# Designing a nanobody against HapK

The target is the bacterial REDY-like protein HapK.

Target sequence: MPKEIILYNLKDAVTDEEYQRYCADKKGPLIKSLPSCNDFTLVRITGSQKGEIPYAYVGIVDVTSIEDWKRDASSEPFQGFLKEWIPMVKDFHILMGSEVYGR

Starting nanobody (numbered sequentially, as is the target): QVQLQESGGGLVQAGGSLRLSCAASGSTANAYLVGWYRQAPGKQRELVAAIIDSVITLYANSVKGRFTISRDNAANTVYLQMNSLKPEDTAVYYCNVETSDSRGRDIDYWGQGTQVTVSS

Backbone model:
Amino acid sequence: MPKEIILYNLKDAVTDEEYQRYCADKKGPLIKSLPSCNDFTLVRITGSQKGEIPYAYVGIVDVTSIEDWKRDASSEPFQGFLKEWIPMVKDFHILMGSEVYGR
Amino acid sequence: QVQLQESGGGLVQAGGSLRLSCAASGSTANAYLVGWYRQAPGKQRELVAAIIDSVITLYANSVKGRFTISRDNAANTVYLQMNSLKPEDTAVYYCNVETSDSRGRDIDYWGQGTQVTVSS
Repeated sequence: MPKEIILYNLKDAVTDEEYQRYCADKKGPLIKSLPSCNDFTLVRITGSQKGEIPYAYVGIVDVTSIEDWKRDASSEPFQGFLKEWIPMVKDFHILMGSEVYGR
Repeated sequence: QVQLQESGGGLVQAGGSLRLSCAASGSTANAYLVGWYRQAPGKQRELVAAIIDSVITLYANSVKGRFTISRDNAANTVYLQMNSLKPEDTAVYYCNVETSDSRGRDIDYWGQGTQVTVSS
């Protein structure tokens, strides 16, 4: 099962409370509504064995295929979401992977 | 360290075209956003177009269908093709690269800007 994994931080002016409210109201519902989205998990990292947390958030999307996801990412709803999301985040990396163990 | 140099601005009649270039010195391979912003006199700087983590393109509604952002990794250069220009597109256009240092801290690099003036 292909997965899209997004690691990122919030821009300095954005609080976790503000961002998590945005995720509950806007980002989460949008991502789950995408045809290519089989599942979406968003994690706030709360600790690190080394002390410093290099990325505060991890998003994990189970996608139907990379091609399907690229099509959804070009859609008008996703473009509208990006215009809201990009000003709030920084340091993001988009990673593609395949599940090797899980359900 | 990344240094950005814009070129391609100038005066053009409405309906015309310009191609902006932004040459980067230094690696932009770790950039999570490369893009173009513009600022007209008395207005706030606004995003025009961006390439997000080399995967997704984003455009301001006002330029969608007229402007095209592209990137040449071999030349380490970002382009903005601007077609069907309108007087409202008159602004200083800035190249922007957002990346992280070795510790993951956000670093914004900006060019000095290039003036685009569209006459009616």

Every structure here, and every gain, loss or tie, is a computed estimate rather than a measurement.

## Trial 1

Q: What does E to D at position 98, in the binder's CDR3, do?

A: The design ranks worse. E98 forms a salt bridge with target K11, and with D98 the model finds no reliable binding arrangement. Aspartate keeps the charge but is one carbon shorter, so reach may matter. The starting design remains the running best.

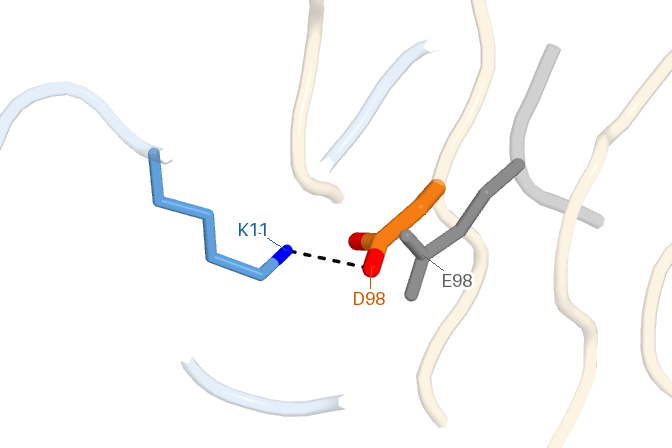
E to D at position 98 near target K11, with the old side chain in gray, the new one in orange and target residues in blue. Each close-up shows one of several predicted models, with close polar atoms joined by dashes; the text goes by what most predictions agree on, which may be fewer bonds.

## Trial 2

Q: How does D to N at position 53, in CDR2, fare?

A: The calculation disfavors it. D53 lies against target H93 and I94 and hydrogen-bonds to the I94 backbone. Asparagine leaves the binder's placement uncertain, perhaps because a neutral amide accepts that bond less well than a carboxylate. D53 stays.

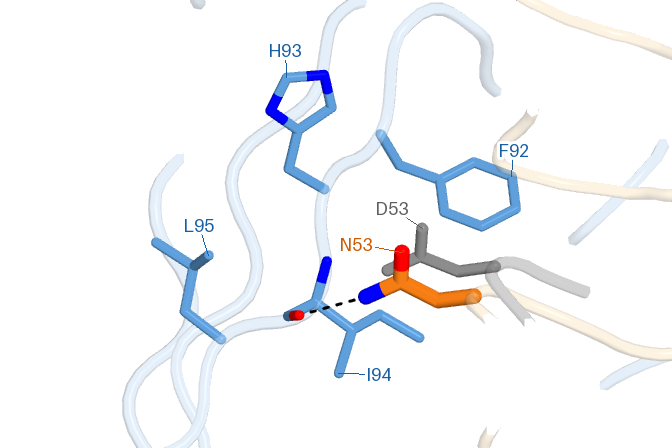
D to N at position 53, with target F92, H93, I94 and L95.

## Trial 3

Q: What follows from S to G at position 100 with R to K at position 103, both in CDR3?

A: The pair ranks worse and is dropped. S100 hydrogen-bonds to target D91, while R103 has no consistent partner. Losing the serine hydroxyl could matter, but the new complex is too uncertain to read, and neither substitution is tested alone.

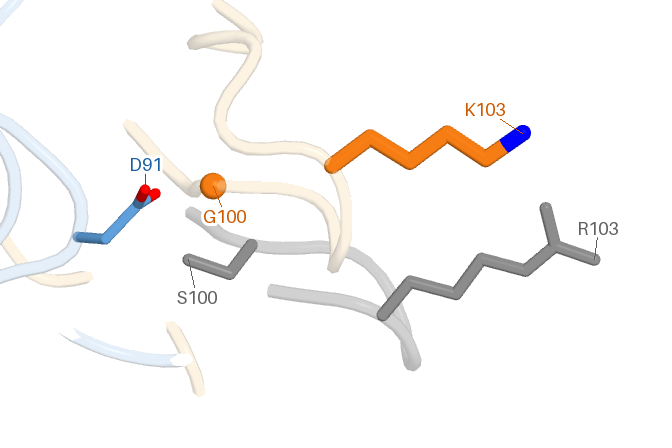
S to G at position 100 and R to K at position 103, with target D91.

## Trial 4

Q: What is the effect of D to R at position 106, in CDR3?

A: It is predicted to destabilize the complex. D106 rests against target K90, and no trustworthy arrangement emerges with arginine. A positive charge beside that lysine is plausibly repelled, so D106 is retained.

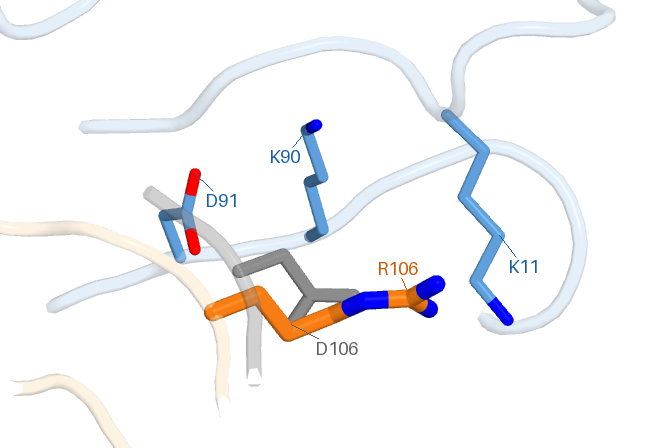
D to R at position 106, with target K11, K90 and D91.

## Trial 5

Q: What about Y to F at position 32, in CDR1, with L to M at position 58, in CDR2?

A: The modelled interface deteriorates, and neither is kept. Y32 covers target K90, D91 and F92, while L58 leans on the helix bearing target Q79, L82 and K83. One substitution removes a hydroxyl and the other trades a branched side chain for a flexible one. Either could be why the binder no longer docks convincingly.

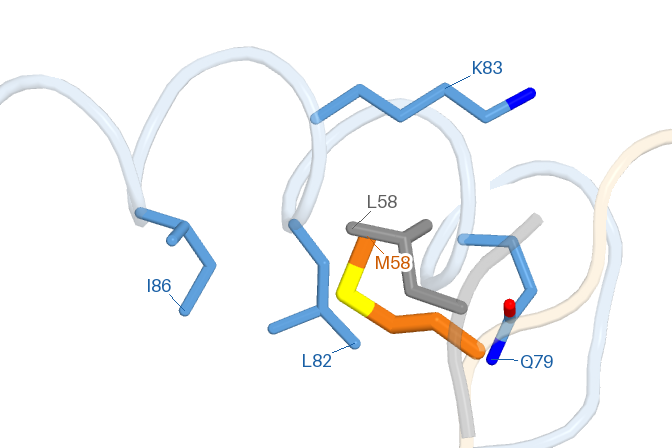
L to M at position 58, with target Q79, L82, K83 and I86.

## Trial 6

Q: What comes of T to S at position 57, in CDR2?

A: The design ranks about the same. Both residues hydrogen-bond to target Q79 through their backbone, which may explain why the methyl group matters little. Binder D53 loses touch with target H93 at no evident cost. The running best keeps T57.

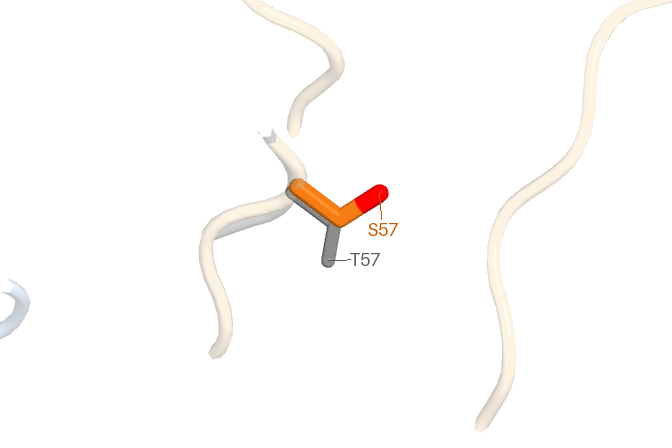
T to S at position 57, with no target residue close enough to be drawn.

## Trial 7

Q: How does the calculation treat Y to W at position 32?

A: It disfavors the substitution. The binder's position becomes doubtful, so no new contacts can be read. Tryptophan's larger ring may fit poorly where tyrosine meets target K90, D91 and F92. Y32 stays.

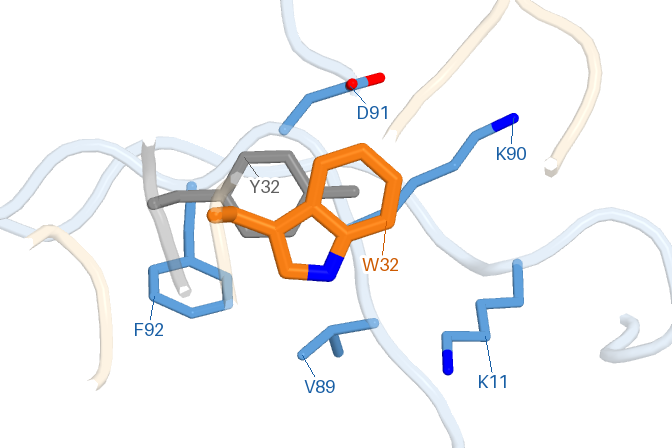
Y to W at position 32, with target K11, V89, K90, D91 and F92.

## Trial 8

Q: And Y to H at position 32?

A: This ranks worse too, without a dependable model of the complex, and is set aside. Since both a smaller and a larger ring fare poorly, target K90, D91 and F92 seem to suit tyrosine's particular shape and polarity.

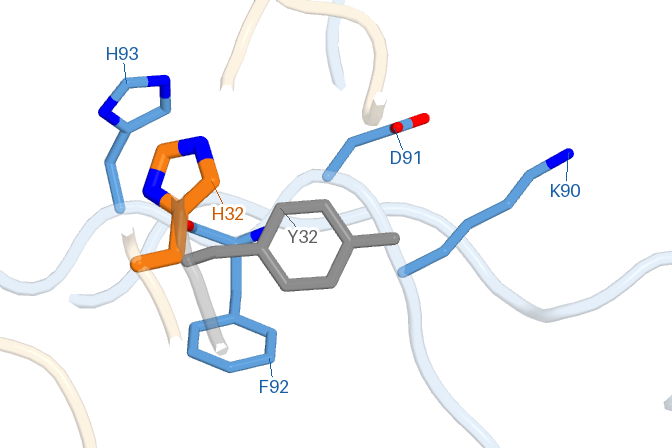
Y to H at position 32, with target K90, D91, F92 and H93.

## Trial 9

Q: What does I to Y at position 56, in CDR2, do?

A: The modelled interface improves. Isoleucine touches only target A73. Tyrosine keeps that contact, extends to target F78 and I94, and hydrogen-bonds to target E4 and W69. Binder V55 also comes to rest on I94. A ring with a polar tip appears well matched to this partly nonpolar, partly polar site. Y56 enters the running best.

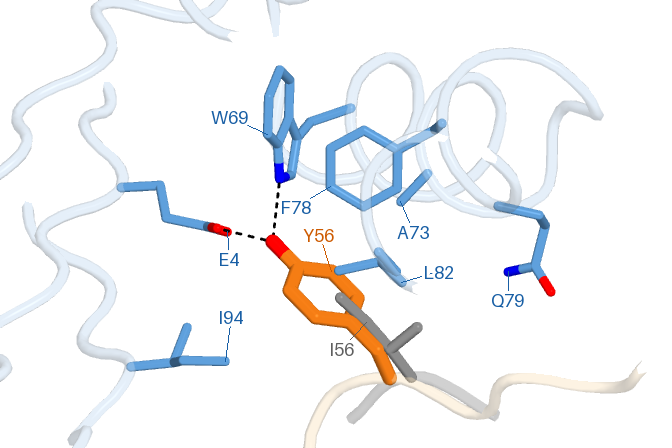
I to Y at position 56, with target E4, W69, A73, F78, Q79, L82 and I94.

## Trial 10

Q: How does G to K at position 104, in CDR3, fare?

A: It is favored by the calculation. Glycine only grazes target D91, whereas lysine hydrogen-bonds to target Y55 and, through its backbone, to target K90. Binder D106 also gains a salt bridge with target K11. The long side chain probably helps by reaching polar partners that glycine cannot. K104 is carried forward.

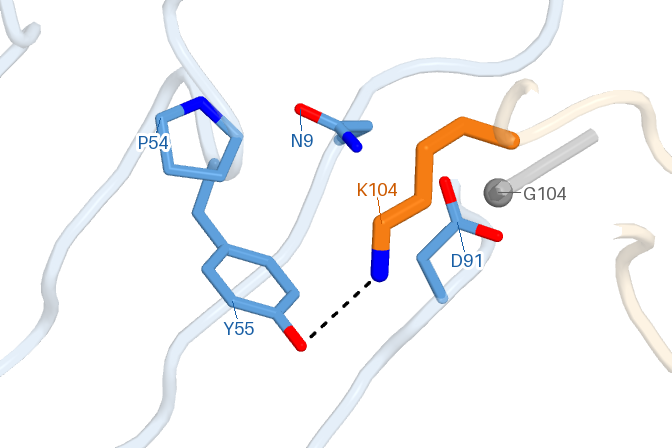
G to K at position 104, with target N9, P54, Y55 and D91.

## Trial 11

Q: What follows from Y to W at position 56 with S to Y at position 100?

A: The design ranks far worse. W56 contacts target I6, F78, L82 and I94 but lacks tyrosine's hydrogen bonds to E4 and W69. Y100 lies against target D91 without the hydrogen bond serine makes. Binder I52 also leaves target L82, and the bridge from D106 to target K11 breaks. Trading hydrogen bonds for bulk is a likely cause, though the substitutions cannot be judged separately. Both are discarded.

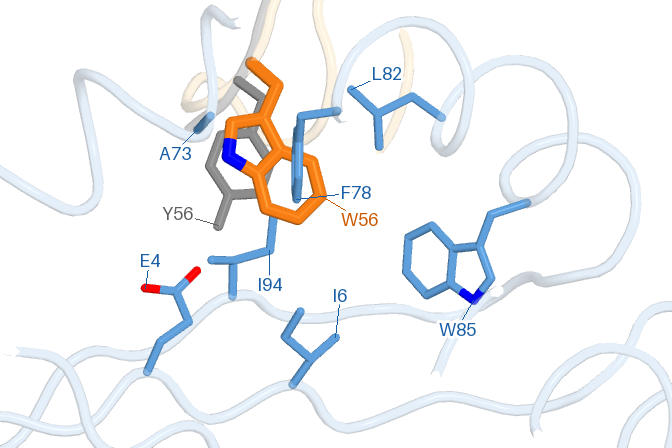
Y to W at position 56, with target E4, I6, A73, F78, L82, W85 and I94.

## Trial 12

Q: What about I to L at position 52 with V to F at position 55, both in CDR2?

A: Together they are predicted to stabilize the complex greatly. L52 keeps target I86 and F92 and exchanges L82 for W85. Where V55 meets only target I94, F55 spreads across E4, W69, K70, I94 and M96. Binder L33 gains target F92, though D106 loses its bridge to K11. Fuller burial of nonpolar surface probably drives the gain, but neither substitution can claim it alone. Both join the running best.

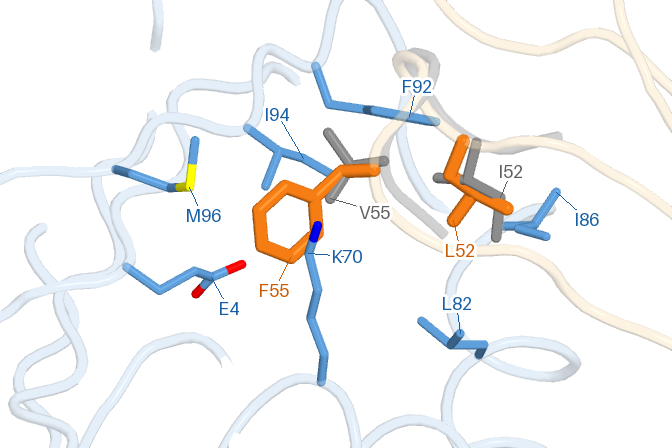
I to L at position 52 and V to F at position 55, with target E4, K70, L82, I86, F92, I94 and M96.

## Trial 13

Q: What comes of R to K at position 105, in CDR3?

A: The ranking is essentially unchanged. Both side chains are positive and merely brush target K90, so little seems to depend on the choice. R105 remains.

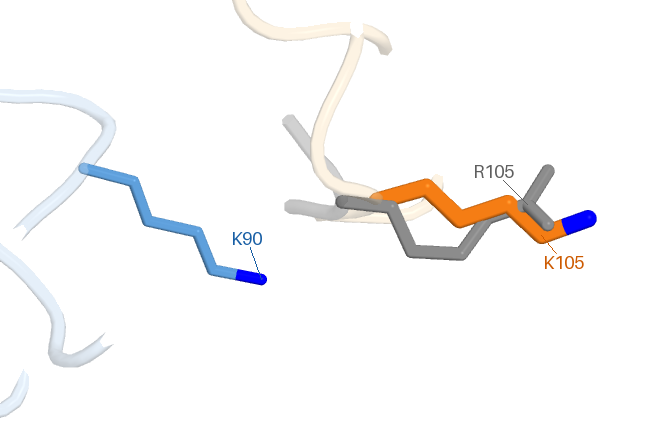
R to K at position 105, with target K90.

## Trial 14

Q: What is the effect of L to W at position 33, in CDR1?

A: The modelled interface deteriorates sharply. L33 touches target I86 and F92, but W33 keeps only I86. Binder L52 loses target W85, and D106 leaves target K90 while regaining its bridge to K11. The bulky ring may push its neighbors out of place. L33 stays.

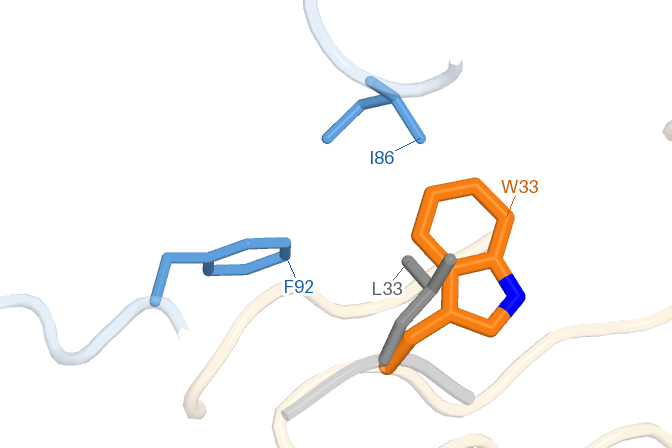
L to W at position 33, with target I86 and F92.

## Trial 15

Q: How does F to L at position 55 fare with Y to F at position 59, both in CDR2?

A: The pair is strongly disfavored and is dropped. L55 retains only target I94, while F59 preserves the backbone hydrogen bonds to target Q79 and K83. Binder L52 shifts from target W85 to L82, Y56 loses a contact with L82, and the D106 bridge to K11 returns. The shrunken footprint at position 55 is the likelier cause, although it is not isolated.

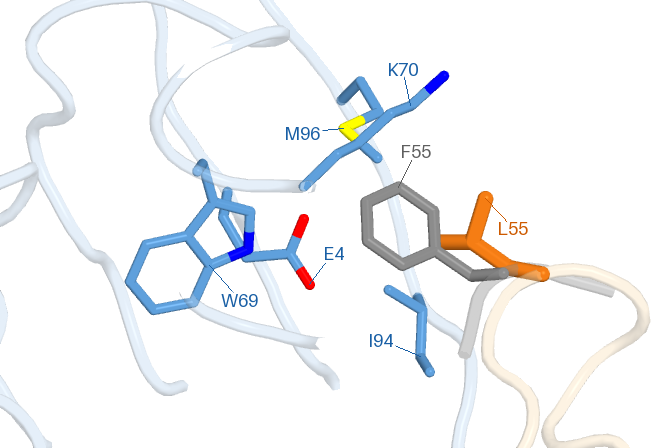
F to L at position 55, with target E4, W69, K70, I94 and M96.

## Trial 16

Q: What follows from F to M at position 55 with K to G at position 104?

A: The design ranks worse, and neither is adopted. M55 keeps target I94 and M96 but misses E4, W69 and K70. In the running best, K104 now forms a salt bridge with target E52 and rests on P54, whereas glycine just skims target K90. Binder L52 picks up target L82. Both substitutions give up contacts, so either may contribute.

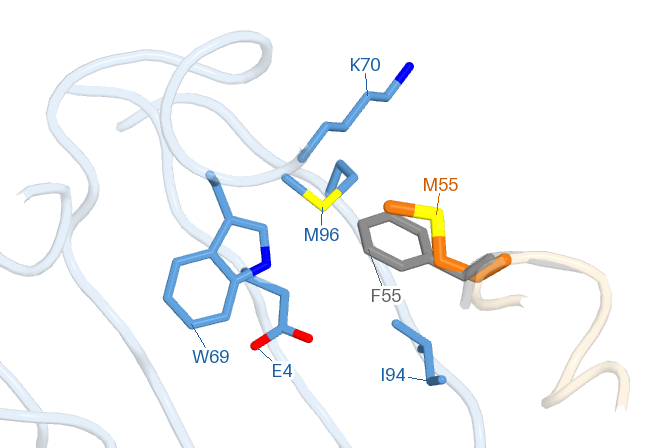
F to M at position 55, with target E4, W69, K70, I94 and M96.

## The resulting design

The best design overall comes from trial 12 and carries L52, F55, Y56 and K104. It ranks far better than the start, and its interface is predicted with confidence.

Final sequence: QVQLQESGGGLVQAGGSLRLSCAASGSTANAYLVGWYRQAPGKQRELVAAILDSFYTLYANSVKGRFTISRDNAANTVYLQMNSLKPEDTAVYYCNVETSDSRKRDIDYWGQGTQVTVSS

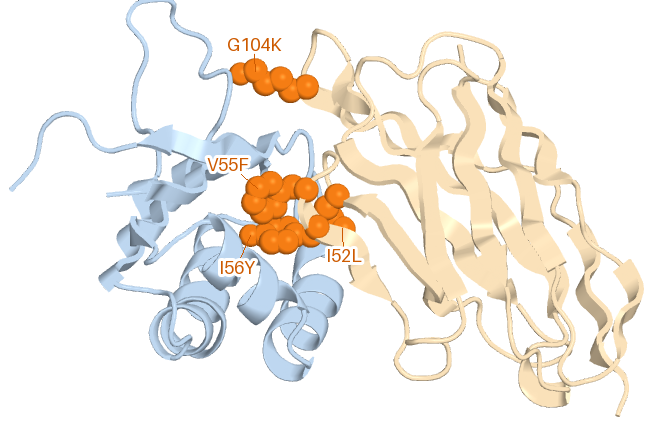
The final complex, with the target in pale blue, the binder in pale orange and side chains that differ from the start as orange spheres.

## What HapK wants from a binder

The predictions favor a largely nonpolar center built on CDR2. Binder F55 and Y56 cover the area around target W69 and I94, with Y56 hydrogen-bonding to E4 and W69. Medium-sized aliphatic residues suit positions 33 and 52, against target I86 and F92, and L58 lies along the neighboring helix. Positions 57 and 59 bond through their backbone.

Around this center, the calculation prefers binder Y32 over target K90 to F92, D53 at the target I94 backbone, E98 opposite target K11, and K104 reaching toward target E52. A small serine remains at position 100, beside target D91. Conservative swaps at 57 and 105 are neutral.

The predictions argue against tryptophan at 32 or 33, histidine at 32, asparagine at 53, aspartate at 98 and arginine at 106. Leucine or methionine at 55 and tryptophan at 56 also look unfavorable, though each is tested only in a pair. The salt bridge between binder D106 and target K11 seems dispensable, since the best design lacks it and some much lower-ranked ones have it.